# Side-chain replacements in a nanobody against a DUF2969 protein

The target is a DUF2969 domain-containing protein from Apilactobacillus.

Target sequence: MSKGKKNIEVTLDTQNVNGEEREVLFVGKQEVGFIRQMDEEKFEAVFDEDNVFKAKSLDEGIELLISQYNLHKG

Starting nanobody, numbered sequentially along the chain: EVQLVESGGGVVQPGRSLRLSCAASGFSLSNYNNHWVRQAPGKGLEWIGNIGTSGIIVYNPSLKSLVTISRDDSTNTLYLQMNSLRAEDTAIYYCARSRDSYTRDVGYFDYWGKGTLVTVSS

Co-folded model of the target and the binder:
């Protein structure tokens, strides 16, 4: 059933912007967006000012940003 | 019983490559976040990267060029490929598991292997 899927590889760079810690997501050298933790199970994934998503985990936030990246690619 | 068992460590010369394995039992790697973490002598823990439930691999940007993480679901094994090793890469290498928590905070890792020692020495 499942074919050999290619794993998506990203990097997260922890940055402190005006006292706010955020995880900035990169695909290669391209900055895609960032994720910030609001509470223990509340995260916010920010692709751009018009595309901000709620997430329950860092992993979900990453998935949301990658989905947006793929939709706006090319 | 949940277990993580690292293997593949040893003494290697600078510039060489090494592949570490982490055999998991009592759970499927595909259902959790699985991490590689290292600790150099006298230093704190340094997160290397992880592979999550979606299959997305996340790396520490300072180590991205040196390592490759992969997972074989059929053998329930996590791998860490390390290249161009240097003396500063001497460390105990651990694999660890977390649920849906923040991937870099080791306080959220619920199970750890015992570690495997990698010594990079000429």
């Amino acid at each position: 059933m499942s074919k050999g899927k290619k794993n998506i590889e990203v990097t997260l760079d922890t940055q402190n912007v005006n006292g706010e810690e955020r995880e900035v997501l990169f695909v290669g050298k391209q900055e895609v967006g960032f994720i910030r933790q609001m509470d223990e199970e509340k995260f916010e994934a920010v692709f751009d000012e018009d595309n901000v998503f709620k997430a329950k985990s860092l992993d979900e936030g990453i998935e949301l940003l990658i989905s947006q990246y793929n939709l706006h690619k090319g | 019983e949940v277990q993580l068992v690292e293997s593949g460590g040893g003494v290697v010369q600078p510039g060489r490559s090494l592949r570490l394995s982490c055999a998991a039992s009592g759970f499927s790697l595909s259902n959790y976040n699985n991490h590689w973490v290292r600790q150099a002598p006298g230093k704190g823990l340094e997160w290397i990267g992880n592979i999550g439930t979606s299959g997305i691999i996340v790396y520490n940007p300072s180590l991205k060029s040196l390592v490759t993480i992969s997972r074989d679901d059929s053998t329930n094994t996590l791998y860490l490929q390390m290249n161009s090793l240097r003396a500063e890469d001497t460390a105990i290498y651990y694999c660890a598991r977390s649920r849906d928590s923040y991937t870099r905070d080791v306080g959220y890792f619920d199970y750890w292997g015992k570690g495997t020692l990698v010594t990079v020495s000429s």

All structures and binding outcomes here are computed predictions, not measurements.

1. Can I order Ser101→Gly without worrying about losing binding? Yes, binding is predicted to hold steady. Ser101, in the binder's CDR3 loop, only grazes target Leu58, and glycine likewise just brushes target Ser57 and Leu58. Binder Tyr102 stops resting against Leu58, at no evident net cost. The serine side chain seems to contribute little, and with nothing gained, the starting design remains the incumbent.

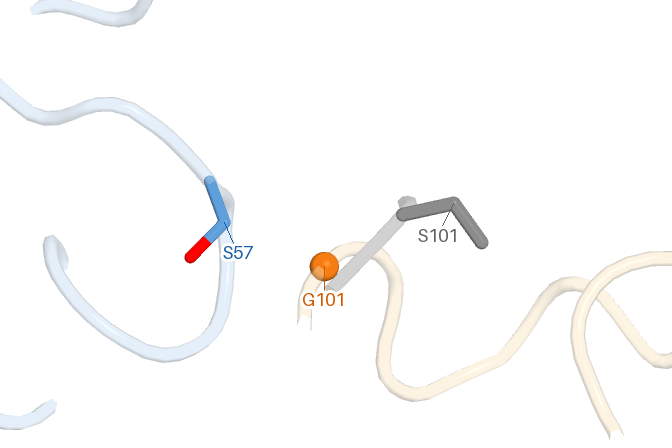
Ser101→Gly beside target Ser57, with the old side chain in gray, the new residue in orange and the target in blue. Throughout, dashed lines are the polar contacts of just the one model drawn; the description keeps to bonds found in a majority of the models.

2. Does Ser54→Asp do anything to binding at all? Yes, it weakens predicted binding. In the incumbent, Ser54 of CDR2 lies against Glu63 on a target helix and forms a hydrogen bond with it. The variant cannot be placed reliably on the target, so its contacts are unknown. A likely cause is that aspartate trades a hydrogen-bond donor for a negative charge next to a glutamate.

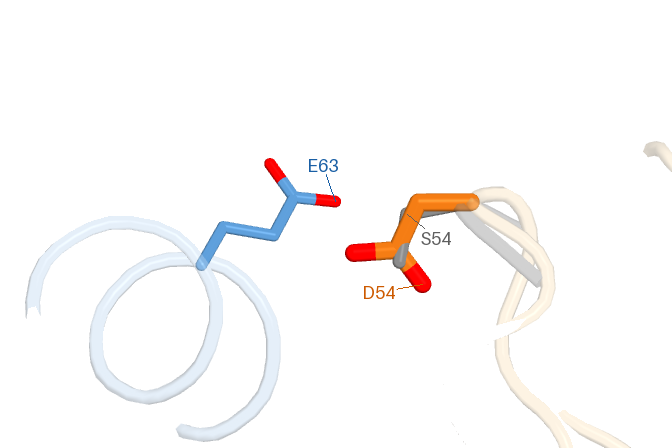
Ser54→Asp near target Glu63, with the variant laid onto the earlier design's pose.

3. Would you agree that the Tyr59→Arg + Tyr102→Arg variant is a better binder than the incumbent? No, it is predicted to bind worse. Tyr59 in CDR2 leans on target Glu9, hydrogen-bonds to it and pairs its backbone with target Val10, while Tyr102 in CDR3 rests on target Leu58. No dependable pose emerges with the arginines. Losing aromatic packing may be the problem, but this trial cannot divide the blame.

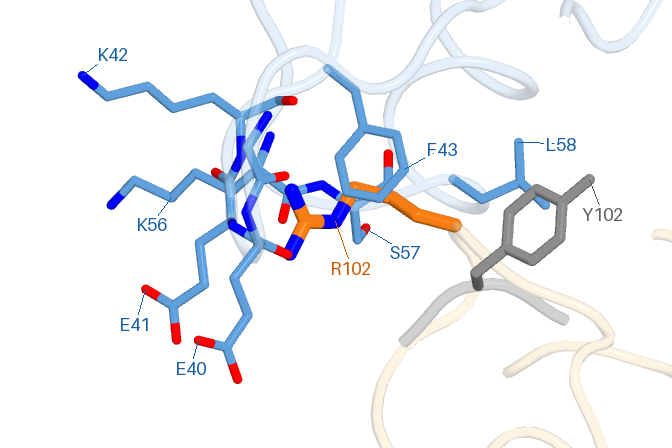
Tyr102→Arg superimposed on the earlier pose, with target residues including Glu41, Phe43, Ser57 and Leu58.

4. Is Ser101→Gly + Arg104→Lys tolerated without loss of affinity? Yes, and predicted affinity even improves. Arg104 in CDR3 hydrogen-bonds to the backbone of target Leu12. Lysine keeps that bond, adds one to target Thr14 and forms a salt bridge with target Glu23, while binder position 101 stays in marginal contact. Since Ser101→Gly alone is neutral, the gain probably comes from lysine, whose compact charged tip may fit this polar site better. Both replacements pass into the new incumbent.

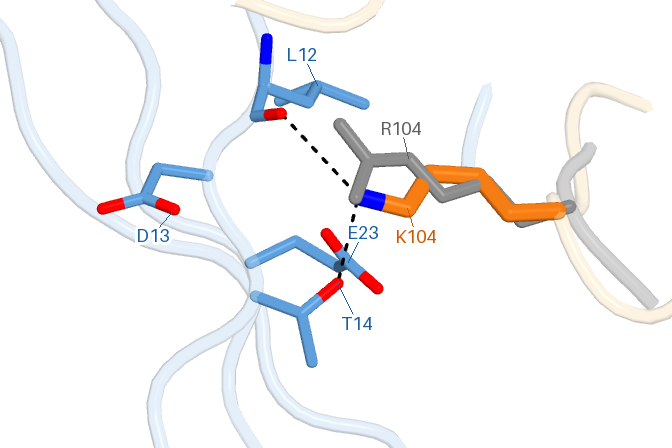
Arg104→Lys with target Leu12, Asp13, Thr14 and Glu23.

5. Can I order Lys104→Ile without risking binding? No, predicted binding drops sharply. The binder's lysine ties CDR3 to target Leu12, Thr14 and Glu23, whereas the isoleucine variant finds no convincing position on the target. A branched hydrocarbon side chain can supply neither hydrogen bonds nor a salt bridge, which plausibly explains the loss.

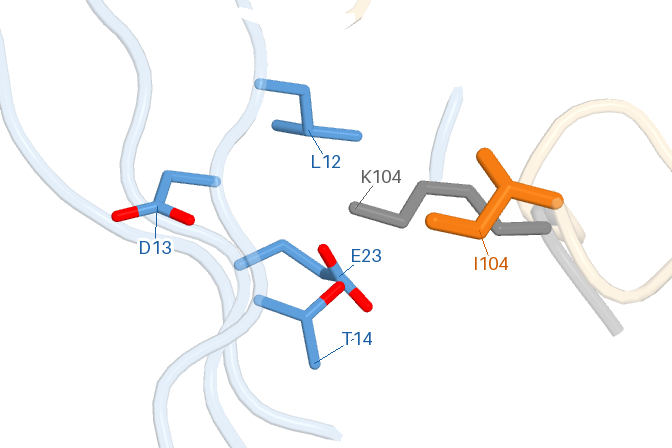
Lys104→Ile beside target Leu12, Asp13, Thr14 and Glu23.

6. Does Ile57→Val make any difference to binding? Yes, modelled binding weakens. Ile57 in CDR2 lies against target Asn7 and Glu9, and its backbone pairs with those of target Ile8 and Val10. Valine preserves all of this, but nearby binder Gly55 loses its backbone hydrogen bond to Asn7. The slightly smaller side chain may let the loop settle differently, disturbing a neighbor's contact while keeping its own.

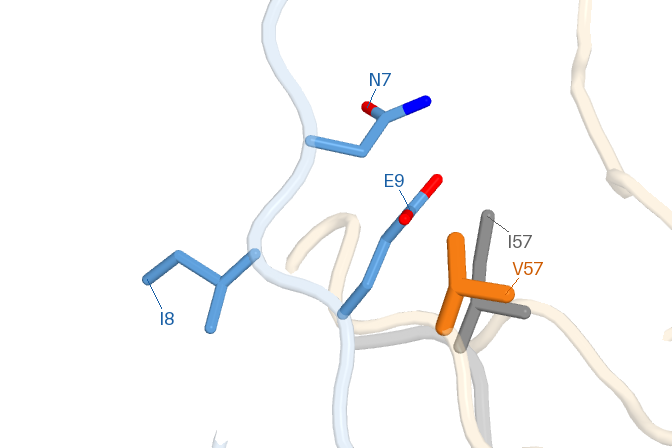
Ile57→Val with target Asn7, Ile8 and Glu9.

7. Is it fair to call the Ile57→Val + Asp100→Arg variant a better binder than the incumbent? No, it is predicted to bind far worse. Binder Ile57 sits against target Asn7 and Glu9, while Asp100 in CDR3 scarcely reaches target Ser57. The variant has no trustworthy pose. Valine alone costs less, suggesting that arginine adds to the damage, though the aspartate's faint contact does not explain why.

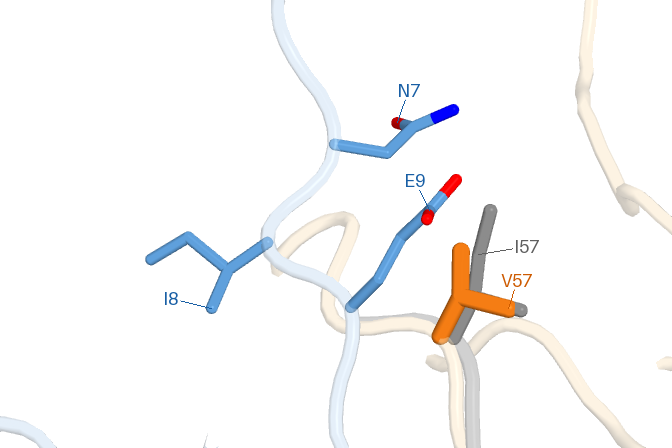
The Ile57→Val replacement of this pair, beside target Asn7, Ile8 and Glu9.

8. Is Tyr59→Arg on its own tolerated without loss of affinity? No, computed affinity falls. In the incumbent, Tyr59 rests on target Glu9 and makes backbone hydrogen bonds with target Val10 and Leu12. Arginine could in principle pair with the glutamate, yet no reliable complex is predicted. The tyrosine ring may support this stretch of backbone pairing better than a flexible, charged chain does.

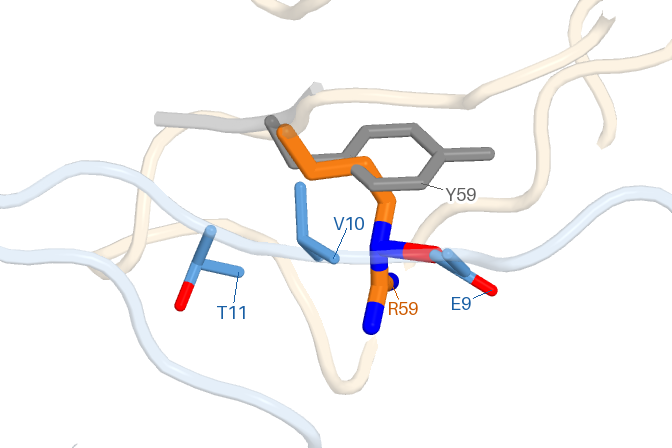
Tyr59→Arg alongside target Glu9, Val10 and Thr11.

9. Can I order Ile57→Asn + Tyr108→His and count on keeping binding? No, binding is expected to drop. Asparagine puts a polar amide where the binder's isoleucine lies against target Asn7 and Glu9. Tyr108 in CDR3 has no consistent contact with the target, and the variant's placement is uncertain. Position 57 is the natural suspect, but an indirect effect of histidine on CDR3 cannot be excluded.

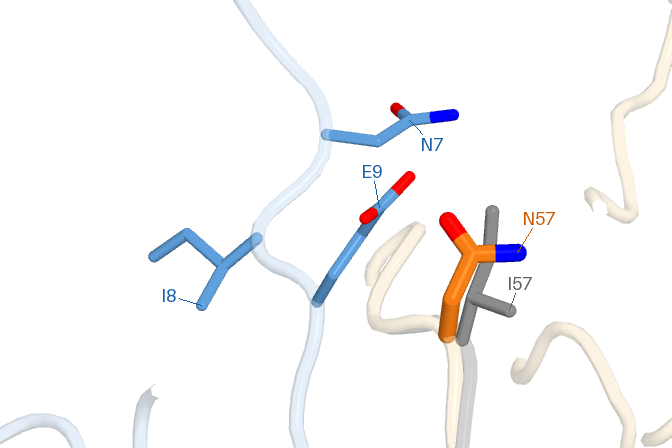
Ile57→Asn near target Asn7, Ile8 and Glu9.

10. Does Ile57→Val + Tyr102→Ser do anything to binding at all? Yes, it greatly weakens predicted binding. Binder Ile57 contacts target Asn7 and Glu9, while binder Tyr102 now only skims target Asp59. The variant yields no credible pose. Because the loss exceeds that from valine alone, the tyrosine may help shape CDR3, a role its slight target contact would not reveal.

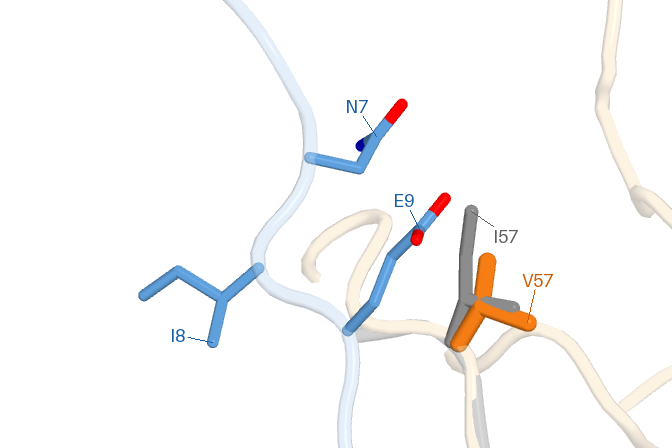
Ile57→Val laid onto the earlier pose, with target Asn7, Ile8 and Glu9.

11. Would you agree that the Lys104→Tyr variant binds better than the incumbent? No, its modelled binding is far worse. The binder's lysine hydrogen-bonds to target Leu12 and Thr14 and pairs with the charge of target Glu23. With tyrosine, the nanobody cannot be positioned with confidence. Tyrosine can donate a hydrogen bond but is bulky and neutral, so this result, like that for isoleucine, suggests a need for a slender, positive side chain.

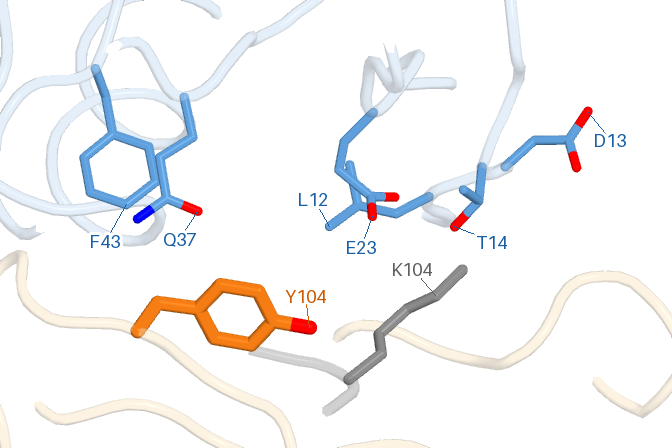
Lys104→Tyr superimposed on the earlier pose, among target Leu12, Asp13, Thr14, Glu23, Gln37 and Phe43.

12. Is Gly52→Leu tolerated without loss of affinity? Yes, and predicted affinity improves greatly. Gly52 in CDR2 hardly reaches target Asp59, whereas leucine nestles against both Asp59 and Ile62 on the target helix. Binder Thr103 also gains a hydrogen bond to Asp59. Leucine appears to fill a gap with nonpolar surface, and may help seat CDR3 as well. It joins Gly101 and Lys104 in the new incumbent.

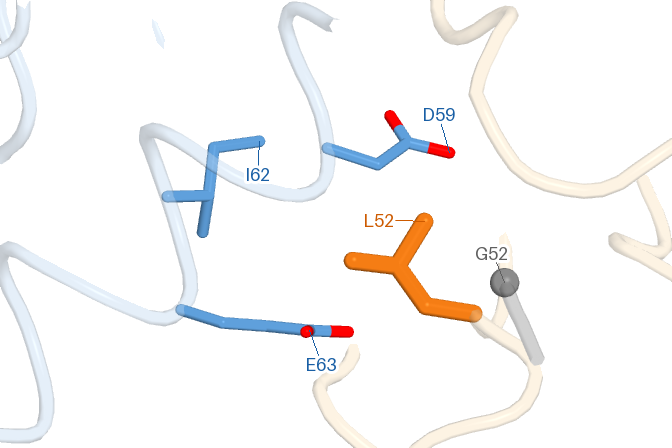
Gly52→Leu with target Asp59, Ile62 and Glu63.

13. Can I order Thr103→Lys without worrying about losing binding? No, binding is predicted to fall steeply. Thr103 in CDR3 rests on target Leu58 and hydrogen-bonds to target Asp59. Lysine instead lies against target Gln37 and bonds to it. That new partner apparently cannot make up for the lost hold on the helix, where threonine's methyl and hydroxyl groups suit adjacent nonpolar and acidic residues.

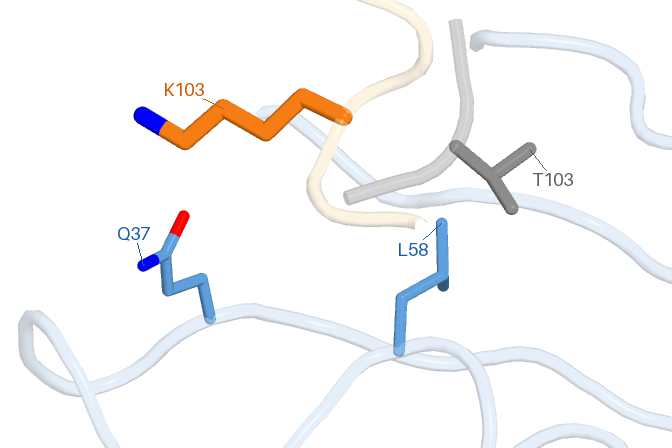
Thr103→Lys with target Gln37 and Leu58, the earlier binder laid onto the variant's pose.

14. Does Leu52→Arg change binding at all? Yes, it weakens computed binding severely. The binder's arginine still lies against target Asp59 and even forms a salt bridge with it, but leucine's contact with target Ile62 is gone. Since glycine also lacks that contact, nonpolar packing against Ile62 looks more valuable here than a charge pair, which must repay the cost of shedding water.

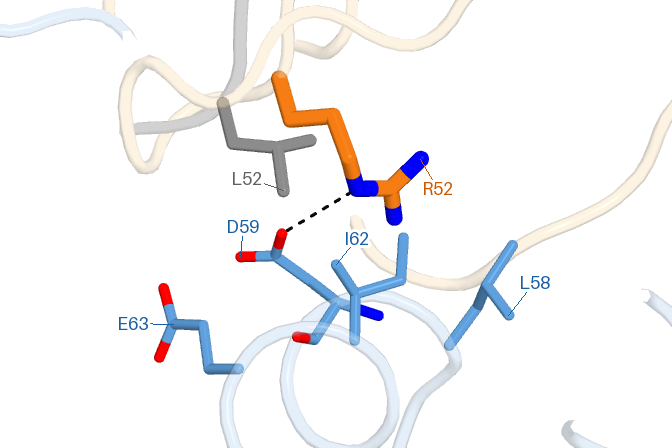
Leu52→Arg among target Leu58, Asp59, Ile62 and Glu63.

15. Is it fair to say that Ile57→Leu + Tyr59→Trp makes a better binder than the incumbent? No, it is predicted to bind far worse. Both CDR2 positions keep their backbone pairing, and leucine still touches target Asn7 and Glu9. Tryptophan hydrogen-bonds to Glu9 in place of tyrosine's packing. Elsewhere, binder Leu52, Ser54 and Ile56 lose their packing against target Ile62, Glu63 and Val10, respectively. The altered shapes may unsettle CDR2 as a whole, though neither replacement can be singled out.

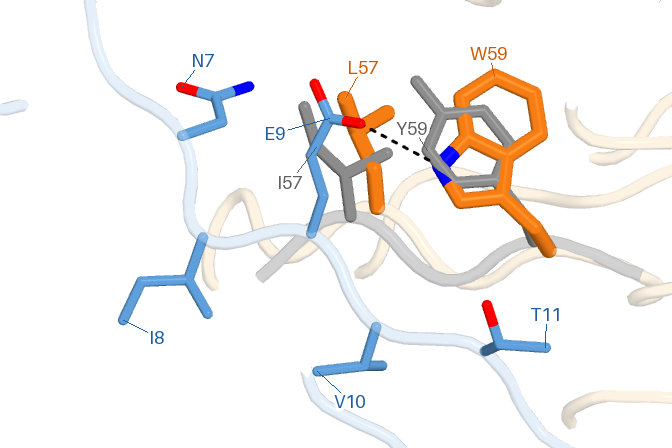
Ile57→Leu + Tyr59→Trp along target Asn7 through Thr11.

16. Is Gly55→Ser + Ile56→Asp tolerated with affinity intact? No, the predicted loss of affinity is large. In CDR2, Gly55 makes a backbone hydrogen bond to target Asn7, and Ile56 sits among target Val10, Ile62, Glu63 and Ile66. The variant has no well-defined pose. Aspartate would bring a negative charge into a mostly hydrophobic site beside a glutamate, and serine might restrict the loop's turn. Either or both could be responsible.

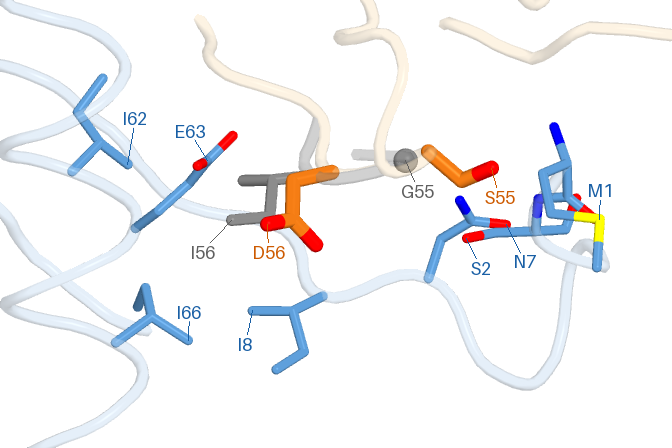
Gly55→Ser + Ile56→Asp laid onto the earlier pose, with target residues including Asn7, Ile62, Glu63 and Ile66.

17. Can I order Ser54→Val + Gly101→Arg without giving up binding? No, binding is expected to decline. At binder position 54, valine stays against target Glu63 but cannot make serine's hydrogen bond. At position 101, glycine's backbone hydrogen bond to target Asp59, present in this incumbent, gives way to a salt bridge between arginine and target Glu41. The lost bonds to the helix probably outweigh the new bridge, although their separate costs are unknown.

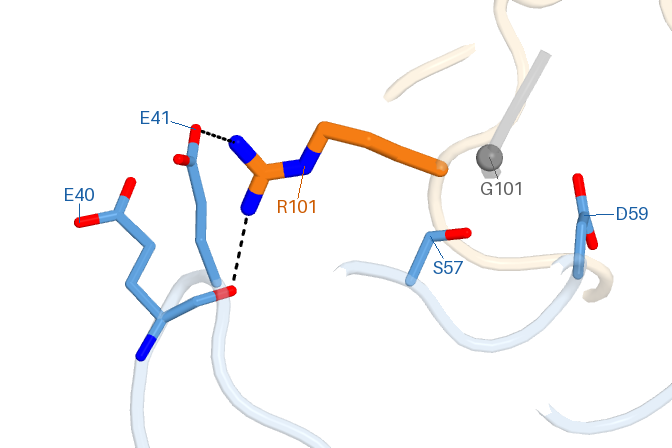
Gly101→Arg with target Glu40, Glu41, Ser57 and Asp59.

18. Does Gly101→Ser + Lys104→Gly do anything to binding? Yes, modelled binding becomes much weaker. Binder Ser101 merely brushes target Leu58 and Asp59, without glycine's backbone hydrogen bond. Gly104 gives up lysine's hydrogen bond to target Thr14 and salt bridge with target Glu23, and binder Thr103 no longer rests on Leu58. Removing lysine is probably the larger cost, given the other results at position 104, but this pair does not isolate it.

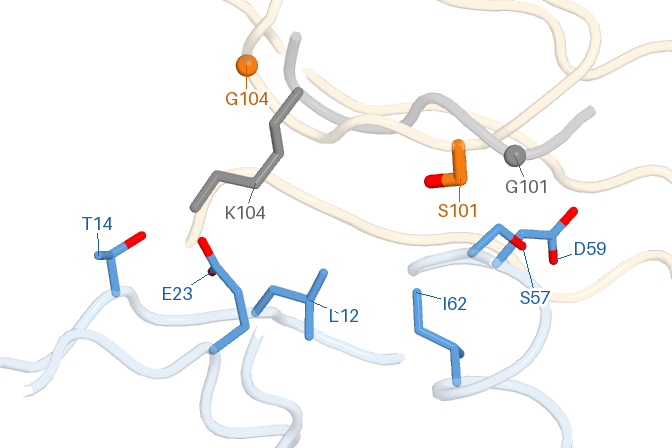
Gly101→Ser + Lys104→Gly with target Leu12, Thr14, Glu23, Ser57, Asp59 and Ile62.

The best design overall comes from trial 12 and carries Gly52→Leu + Ser101→Gly + Arg104→Lys. It is predicted to bind far better than the starting nanobody, with moderate confidence in its modelled interface.

Final sequence: EVQLVESGGGVVQPGRSLRLSCAASGFSLSNYNNHWVRQAPGKGLEWIGNILTSGIIVYNPSLKSLVTISRDDSTNTLYLQMNSLRAEDTAIYYCARSRDGYTKDVGYFDYWGKGTLVTVSS

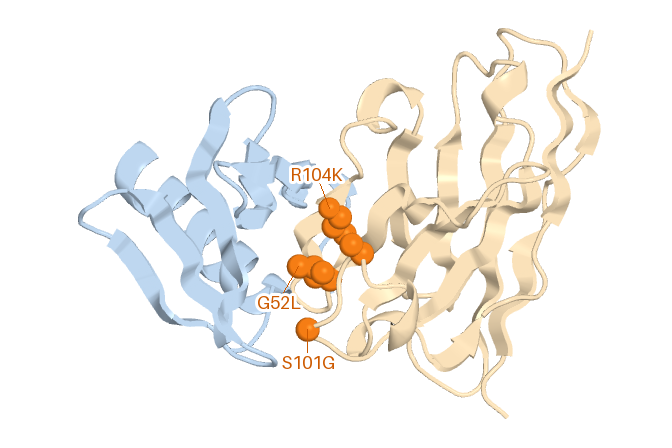
The whole final complex, with the target in pale blue, the binder in pale orange and the side chains that differ from the start as orange spheres.

The predictions favor a binder that holds both a strand and a helix of this target. Binder positions 57 and 59 pair their backbones with the target between Ile8 and Leu12, and isoleucine and tyrosine, respectively, fare best among the side chains tried there. Nonpolar binder residues fill the space alongside: Leu52 against target Asp59 and Ile62, Ile56 between strand and helix, and the unvaried Val58 against target Val10 and Leu12.

Around that core, the predictions favor small hydrogen-bonding residues facing the acidic helix, with binder Ser54 at target Glu63 and binder Thr103, Asn33 and the Gly101 backbone at target Asp59. Position 104 does best with lysine, which reaches target Thr14 and Glu23. They disfavor uncharged residues at 104, acidic ones at 54 and probably 56, and even modest reshaping at 57. They also argue against adding positive charge simply because the target surface is acidic: arginine at 52 or 59 and lysine at 103 all lower predicted binding, even where a new salt bridge or hydrogen bond forms.